# Design review: a minibinder against a Psychroflexus uracil-DNA glycosylase-like protein

The binder covered a mixed surface on its target, a uracil-DNA glycosylase-like domain-containing protein from Psychroflexus. Aromatic and aliphatic side chains formed a broad patch beside loops with exposed backbone groups. The 64-residue binder lay across both regions as two helices joined by a loop.

Target sequence: MIKKEEELFDEWKKKRPGFVSDGIVQLDNYLESEFKILYLLKEVNGGKNWDLRDLLKKGERKPTWDNIALWTFGINNLNKNYLWAELKELRSKEFRIEQLLKIAAINLKKESGSHTANNKIIWGYAKEDQLFLKKQIELYDPKIIVCCGTPTGDILKKFNLVEEFDKWKLSFWGVRYHVSEQNIIIISYCHPEARIDDNFKYFPLINTIREITKSLKYSLD

Starting binder: MATEEERERVEFRLHEAYRDIEFYIYIFDPGGGEPSDEDEEELEELQKEANRLQEKYDELEKEE

Predicted complex (target, then binder):
């Protein structure tokens, strides 16, 4: 995996001189997790020629990564119901590092932008880089993909980054999703920094994944 | 019984409240639409009601 990723990034960097690396934060933790979770985002804010994975290992507090850490925890604990107050008490630097070491995080645009992404630019980068993005996702072999913020899910679907499919399904909680032929759960979701209280970004996601995983178990019986 | 019927009704209303909020997630997503003052006010009220229902649901679940 590491050598193939290095080869992929070396070719990608020829096309993108300001390339910002991303991917699996910590390989052993990702492979040991019950769910290989990949978060698909738009771009990083600022900088050139650095590595998002190094930032995530440090556990610096940012709203995006605070929420992704909680989402990761919830996905790995689907059999338990938590009150929001209990979830808030888990938040700490140590908790963020623990949870973020388990994930893959990739951006559609491998060069930095401003705080607010320009969606037309994101679409353009994804179109040009779609073969690289397909290879990166395939290499990581995720079980769950959470597309974080418009238009990440639409881009994943438009360019068949996982597989071709026509329509998003709608969970009982109102969340758009697709289950691939290989049972990859793909969620088209909000950005972690959407201007809505964090509990309303946490529970619909976790409950949707719980709903899907229960449905898959019943279909296998 | 009325307690079981009350629990089911609160659960249904809670799911509806979360679903209504999910509609607004697209508008309030960074890089999405531009919310109006009316959108912000309605989302605030939806969140208040959803939080009230969540507390009620949690109380009913603890009584088991």
């Amino acid at each position: 995996m590491i050598k193939k990723e290095e080869e992929l990034f070396d070719e990608w960097k020829k096309k993108r001189p300001g390339f910002v690396s991303d991917g699996i934060v910590q390989l052993d933790n990702y492979l040991e997790s019950e769910f290989k979770i990949l978060y698909l985002l738009k771009e990083v804010n600022g900088g050139k020629n650095w590595d998002l994975r190094d930032l995530l290992k440090k556990g610096e507090r940012k709203p995006t990564w605070d929420n992704i850490a909680l989402w990761t925890f919830g996905i790995n604990n689907l059999n338990k119901n938590y009150l929001w107050a209990e979830l808030k008490e888990l938040r700490s630097k140590e908790f963020r590092i623990e949870q973020l070491l388990k994930i893959a995080a990739i951006n559609l645009k491998k060069e930095s932008g401003s705080h607010t992404a320009n969606n037309k630019i994101i679409w353009g980068y994804a179109k040009e880089d779609q073969l690289f993005l397909k290879k990166q996702i395939e290499l990581y072999d995720p079980k769950i993909i959470v597309c974080c913020g418009t238009p990440t899910g639409d881009i994943l679907k438009k360019f068949n980054l996982v597989e071709e499919f026509d329509k998003w399904k709608l969970s009982f909680w109102g969340v758009r999703y697709h289950v691939s032929e290989q049972n990859i759960i793909i969620i088209s979701y909000c950005h972690p920094e959407a201007r809505i209280d964090d509990n309303f970004k946490y529970f619909p996601l976790i409950n949707t994944i719980r709903e899907i995983t229960k449905s898959l178990k019943y279909s296998l019986d | 019984m009325a307690t079981e019927e009350e629990r089911e009704r609160v659960e249904f209303r809670l799911h509806e409240a979360y679903r209504d909020i999910e509609f607004y997630i697209y508008i309030f997503d960074p890089g999405g639409g531009e919310p109006s003052d009316e959108d912000e006010e309605e989302l605030e009220e939806l969140q208040k009601e959803a939080n009230r229902l969540q507390e009620k649901y949690d109380e009913l679940e603890k009584e088991e």

However plausible, the structures and binding effects described here were all computed, never measured. Each design was compared with its parent, the best design up to that point, and all mutations were in the binder.

## Ile21Ser and Glu40Asp

Taken together, Ile21Ser and Glu40Asp appeared to strongly disfavor predicted binding. In the parent, Ile21 on the first helix rested against target Ile196 and Phe200, while Glu40 on the second formed a salt bridge with target Arg195. The mutant could not be placed reliably. Serine offers little hydrophobic surface and aspartate has a shorter reach, so either could have contributed. Neither was kept.

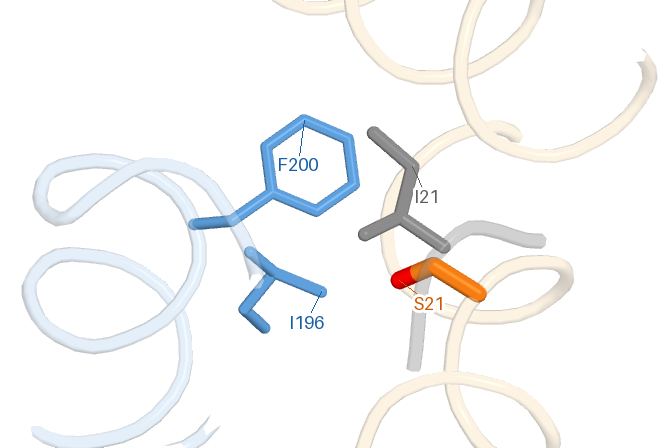
Ile21Ser beside target Ile196 and Phe200, with the old side chain gray, the new one orange and target residues blue. Only one of the repeated predictions is pictured each time, with dashes for its possible hydrogen bonds; the description keeps to bonds found in a majority of the models.

## Asp29Asn, Leu43Arg and Asn51Ser

The Asp29Asn, Leu43Arg and Asn51Ser mutant looked like a step backward in the prediction and was dropped. In the binder's loop, Asp29 had hydrogen-bonded to the backbone of target Thr150 and His191, which Asn29 only grazed. On the second helix, Arg43 still met target Ile196 but brought positive charge near target Arg195, and Ser51 lost a hydrogen bond to target Asn199. Binder Phe28 also lost its backbone bond to Arg195. Poorer loop anchoring and charge repulsion were both plausible causes.

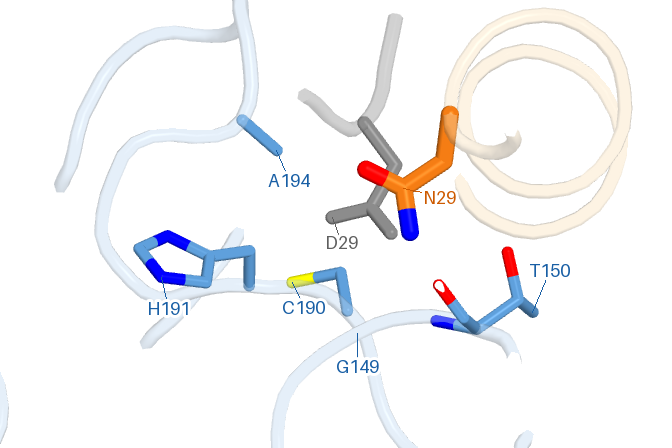
Asp29Asn among target Gly149, Thr150, Cys190, His191 and Ala194.

## Glu22Gln and Gln47Leu

Per the model, Glu22Gln and Gln47Leu probably did not alter affinity. Position 22, on the first helix, shifted from target Pro204 to Gly174 and Val175. On the second helix, Leu47 gave up a hydrogen bond to the backbone of target Asp197 and lay against Ile196 and Phe200. New packing may have offset lost polar contacts. The parent stayed.

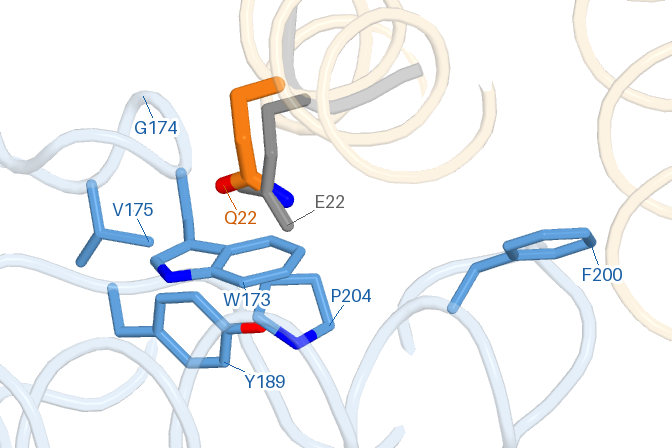
Glu22Gln near target Gly174, Val175 and Pro204.

## Pro30Glu, Gln47Arg and Asn51Asp

As a set, Pro30Glu, Gln47Arg and Asn51Asp appeared to weigh heavily against modelled binding and were discarded. Loop residue Pro30 had nestled against target His191, Glu193 and Ala194, while Gln47 and Asn51 both contacted target Phe200. No dependable pose emerged. Replacing proline may have loosened the loop and put an acid near Glu193, but the three effects could not be separated.

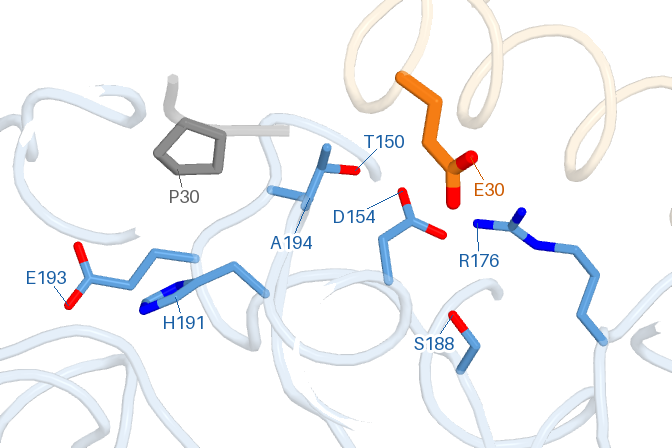
Pro30Glu overlaid on the parent's pose, near target His191, Glu193 and Ala194.

## Gly31Asp and Leu43Ala

Honestly, the Gly31Asp and Leu43Ala mutant looked like a predicted setback, and the parent stood. In the loop, Asp31 gained a salt bridge to target Lys42 and a hydrogen bond to the backbone of target Ala117. However, Ala43 no longer reached target Ile196, and binder Asp29 lost its hold on target His191. The new polar contacts apparently did not cover those losses.

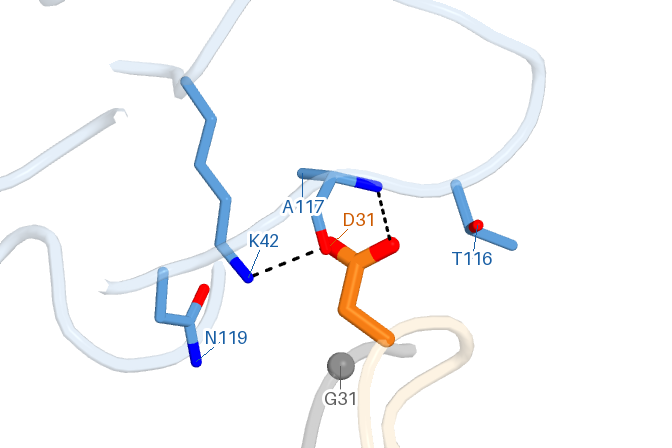
Gly31Asp beside target Lys42, Thr116, Ala117 and Asn119.

## Asp29Glu, Asp37Pro and Gln47Lys

Per the model, Asp29Glu, Asp37Pro and Gln47Lys probably lowered affinity, so they were not retained. Asp29 and Gln47 had both hydrogen-bonded to the target's backbone, whereas Asp37 had no lasting contact. The mutant's placement was too uncertain to read. Proline could have disturbed the second helix, but nothing isolated that effect.

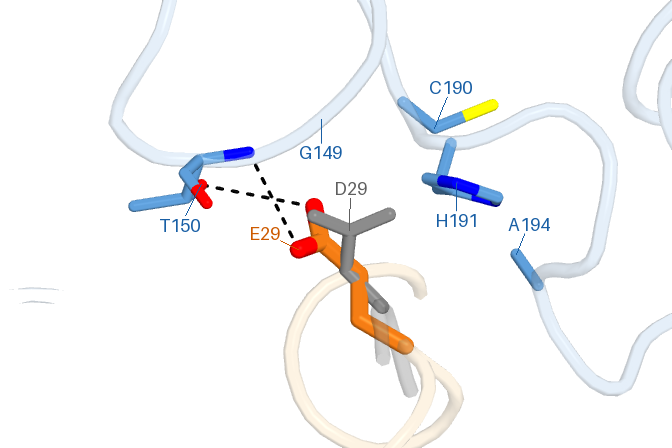
Asp29Glu with target Gly149, Thr150, Cys190, His191 and Ala194.

## Tyr26Phe and Asp29Glu

Taken as a pair, Tyr26Phe and Asp29Glu appeared to favor predicted binding, and this design became the parent. On the first helix, Tyr26 had only brushed target Thr150, whereas Phe26, lacking the hydroxyl, settled against target Tyr189 and Cys190. Glu29 kept the hydrogen bonds to the backbone of target Thr150 and His191 and added one to the Thr150 side chain, perhaps through its longer reach. Either mutation could have supplied the gain, and glutamate was evidently acceptable at 29 in this setting.

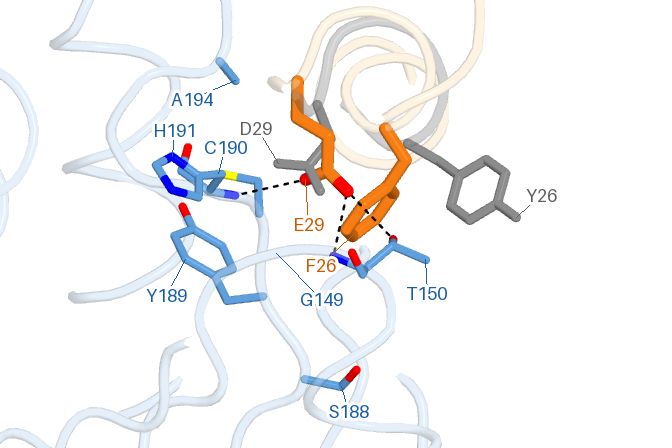
Asp29Glu and Tyr26Phe near target Thr150, Tyr189, Cys190 and His191.

## Glu29Val, Glu40Gln and Asp58Glu

The Glu29Val, Glu40Gln and Asp58Glu mutant looked like a long step backward in the prediction and was set aside. In the parent, Glu40 only skimmed target Arg195, and Asp58, late in the second helix, touched target Leu83. No trustworthy pose was found. Valine cannot make the side-chain hydrogen bonds of Glu29, which made it a likely but unproven cause.

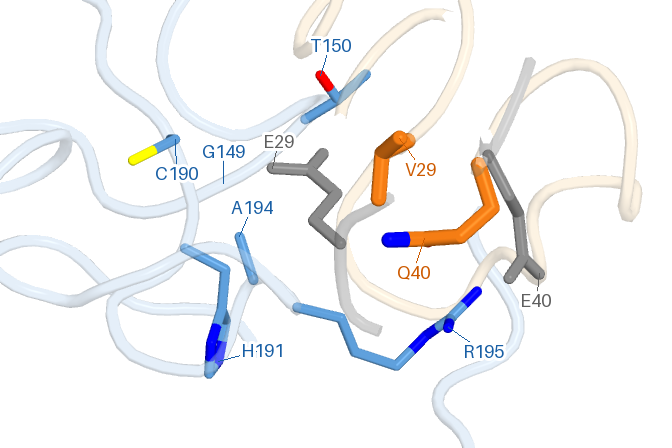
Glu29Val and Glu40Gln overlaid on the parent's pose, near target Thr150, His191 and Arg195.

## Arg19Lys and Gly31Leu

Per the model, Arg19Lys and Gly31Leu probably lowered affinity sharply, and neither was kept. Arg19, on the first helix, had lain against target Trp173 and Gly174, while Gly31 hardly met the target. Without a reliable mutant pose, contacts could not explain the result. Lysine may have replaced arginine poorly, or leucine may have strained a turn suited to glycine.

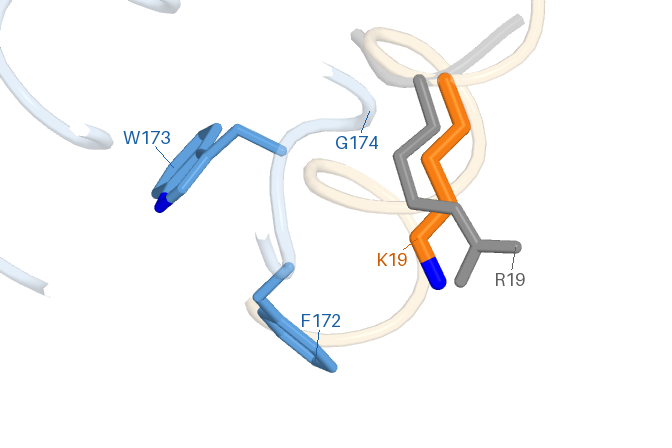
Arg19Lys beside target Phe172, Trp173 and Gly174.

## His15Gln and Glu64Leu

Together, His15Gln and Glu64Leu appeared to strongly favor computed binding, and both were carried forward. On the first helix, Gln15 contacted target Phe172 and Trp173 just as histidine had, and terminal position 64 made no steady contact in either form. Elsewhere, binder Glu11 reached target Trp173, binder Arg19 hydrogen-bonded to the backbone of target Phe172, and binder Glu61 bonded to target Asn81, although some packing was lost. The binder may have settled differently, but contacts at the mutated sites did not explain so large a gain.

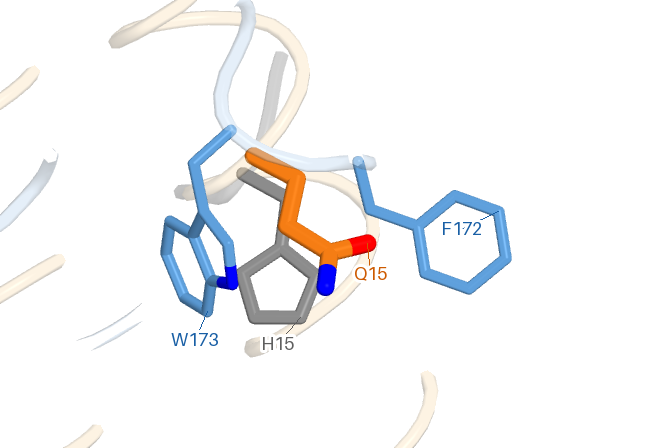
His15Gln against target Phe172 and Trp173.

## Glu29Tyr and Leu43Met

Frankly, the Glu29Tyr and Leu43Met mutant looked like a major predicted setback and was dropped. Met43 preserved the contact with target Ile196. Tyr29, however, left target Thr150 and His191 for Arg195, and binder Phe28 lost its backbone hydrogen bond to that arginine. The ring probably fitted poorly where the carboxylate had been, displacing the loop.

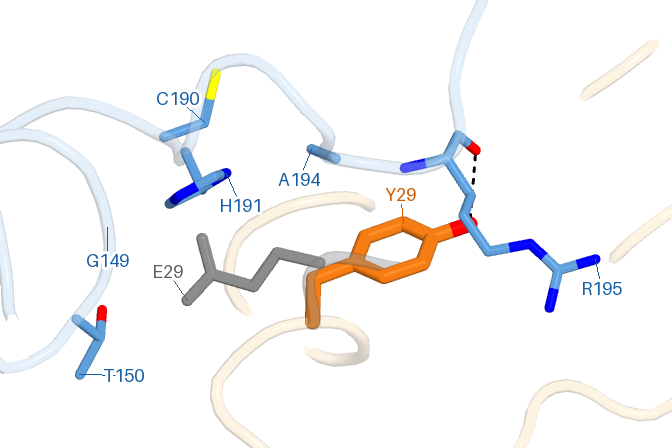
Glu29Tyr with target Thr150, His191 and Arg195.

## Ile21Leu, Glu22Ile and Ile25Leu

Per the model, Ile21Leu, Glu22Ile and Ile25Leu probably boosted affinity, and all three entered the parent. Along the first helix, Leu21 stayed on target Phe200, Ile22 reached target Pro204 as well as Gly174, and Leu25 exchanged target Ala194 for Tyr189 while keeping Cys190 and Ile196. Binder Phe26 also renewed its packing against Tyr189 and Cys190. A better hydrophobic fit was the likely reason, though no single mutation could be credited.

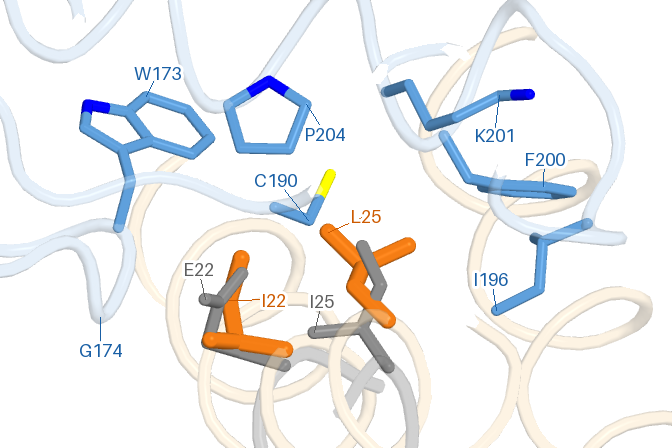
Ile25Leu and Glu22Ile near target Gly174, Cys190, Ile196 and Pro204.

## Glu45Arg, Asn51Ala and Glu61Asp

Taken together, Glu45Arg, Asn51Ala and Glu61Asp appeared neutral for predicted binding, leaving the parent in place. All sat on the second helix. Position 45 had no stable target contact, and Asp61 preserved the hydrogen bond to target Asn81. Ala51 lost the bond to target Asn199 and most contact with Phe200, suggesting that Asn51 was dispensable here.

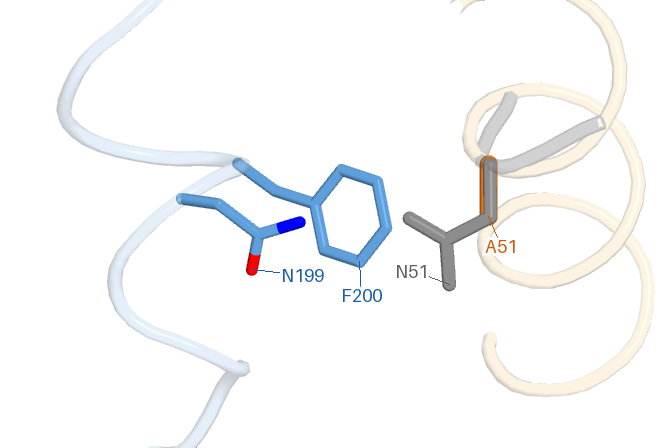
Asn51Ala beside target Asn199 and Phe200.

## Pro30Asp and Tyr57Phe

The Pro30Asp and Tyr57Phe mutant looked like a large step backward in the model and was not kept. Position 57, on the second helix, engaged the target in neither form. Pro30 had rested on target His191 and Glu193, whereas Asp30 moved to target Thr150, close to the like-charged Asp154. Binder Phe28 again lost its backbone bond to target Arg195. Loop rearrangement and repulsion could both have hurt.

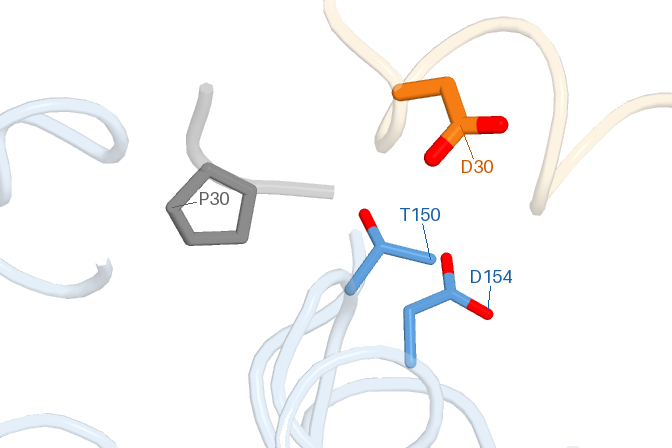
Pro30Asp near target Thr150 and Asp154, with the parent overlaid on the new pose.

## Glu11Trp and Tyr18Val

Per the model, Glu11Trp and Tyr18Val probably lowered affinity, and the parent stayed. Both lay on the first helix, where Trp11 touched target Trp173 as glutamate had. Tyr18 had spanned target Trp173, Phe200 and Pro204, but the smaller valine missed Phe200. Losing that span may have mattered, as may the loss of packing between binder Glu29 and target His191.

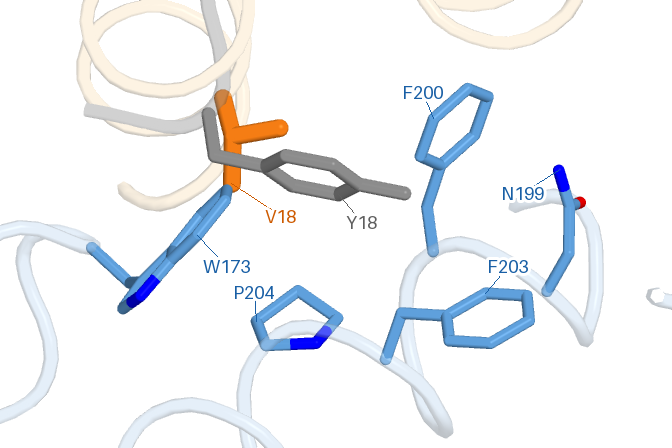
Tyr18Val among target Trp173, Phe200, Phe203 and Pro204.

## Gln15Trp, Phe26Ser and Ala50Met

In combination, Gln15Trp, Phe26Ser and Ala50Met appeared to strongly disfavor predicted binding and were discarded. Trp15 added a hydrogen bond to the backbone of target Phe172, but binder Glu11 and Leu14 came away from target Trp173. Ser26 gave up the packing on target Tyr189 and Cys190, while Met50, on the second helix, remained on target Phe200. The missing ring at 26 and crowding at 15 were both reasonable explanations.

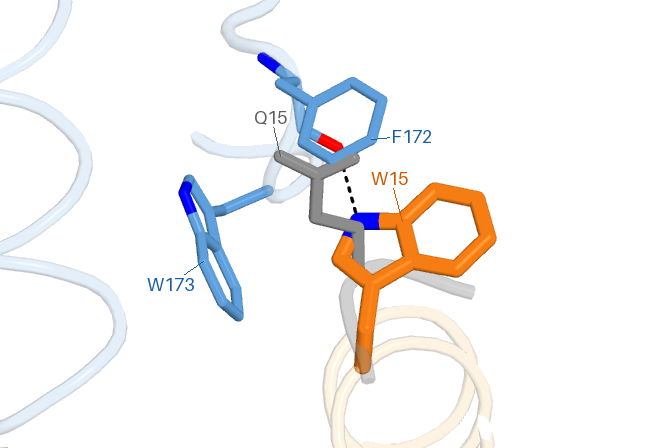
Gln15Trp against target Phe172 and Trp173.

## Tyr57Phe and Glu61Asp

Honestly, the Tyr57Phe and Glu61Asp mutant looked like a wash in the prediction and was not adopted. Phe57 made only glancing contact with target Asn81, to which Asp61 hydrogen-bonded as glutamate had. This tolerance pointed to Pro30Asp as the likelier cause of the earlier decline involving Tyr57Phe.

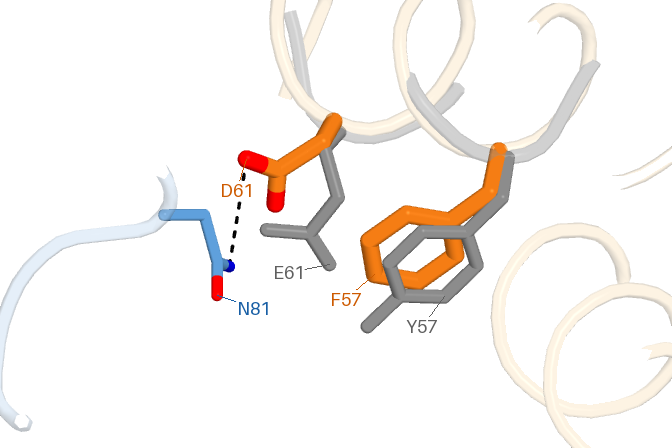
Glu61Asp and Tyr57Phe beside target Asn81.

## Arg19Val and Glu29Leu

Per the model, Arg19Val and Glu29Leu probably cut affinity greatly, and neither was kept. Val19 touched target Trp173 but lost arginine's hydrogen bond to the backbone of Phe172. Leu29 retained none of glutamate's contacts, binder Pro30 left target His191 and Glu193, and binder Phe28 lost its bond to target Arg195. Both mutations removed polar groups that had met the target's backbone, so both may have contributed.

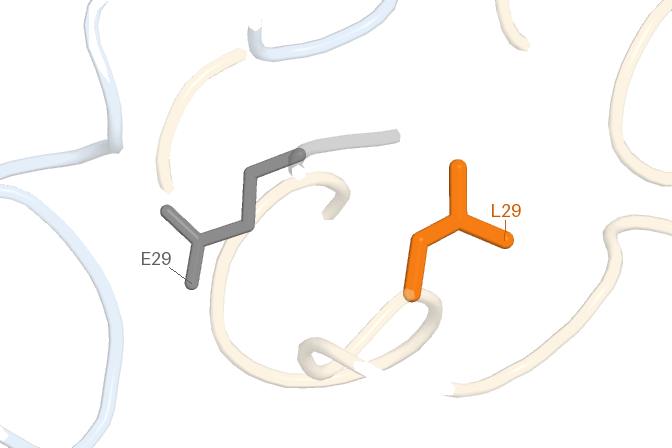
Glu29Leu, with the parent overlaid on the new pose.

## The resulting design

The best design combined His15Gln, Ile21Leu, Glu22Ile, Ile25Leu, Tyr26Phe, Asp29Glu and Glu64Leu. It was predicted to bind far better than the starting binder, with a confidently modelled interface.

Final binder: MATEEERERVEFRLQEAYRDLIFYLFIFEPGGGEPSDEDEEELEELQKEANRLQEKYDELEKEL

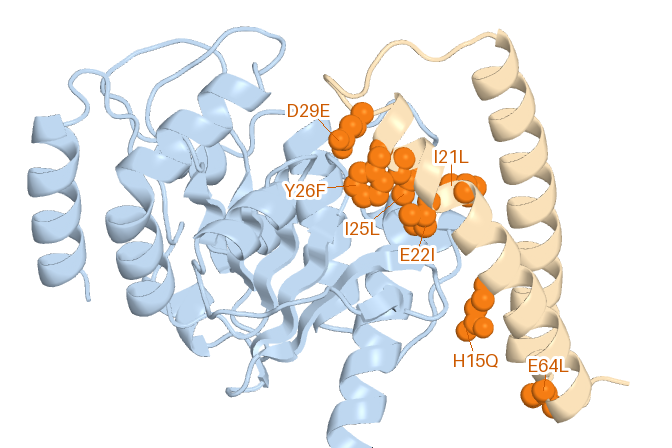
The final complex, with the target pale blue, the binder pale orange and side chains that differ from the start as orange spheres.

## What the predictions favored

The predictions favored a largely hydrophobic face on the binder's first helix. Tyr18 spanned target Trp173, Phe200 and Pro204, aliphatic residues at 21, 22 and 25 covered the adjoining surface, and Phe26 met target Tyr189 and Cys190. At the edge, Gln15 and Arg19 lay against target Phe172, with arginine bonding to its backbone. Because mutations came in groups, these individual preferences remained inferences.

Around the binder's loop, the favored arrangement had an acid at 29 (glutamate in the best design) bonding to target Thr150 and His191, proline at 30, glycine at 31, and the Phe28 backbone paired with target Arg195. On the second helix, Leu43 covered target Ile196, while positions 45, 51, 57 and 61 tolerated some change.

The changes to avoid, on these predictions, were hydrophobic residues at 29, acids at 30, small side chains in place of the packing residues at 18, 21, 26 or 43, and positive charge beside target Arg195.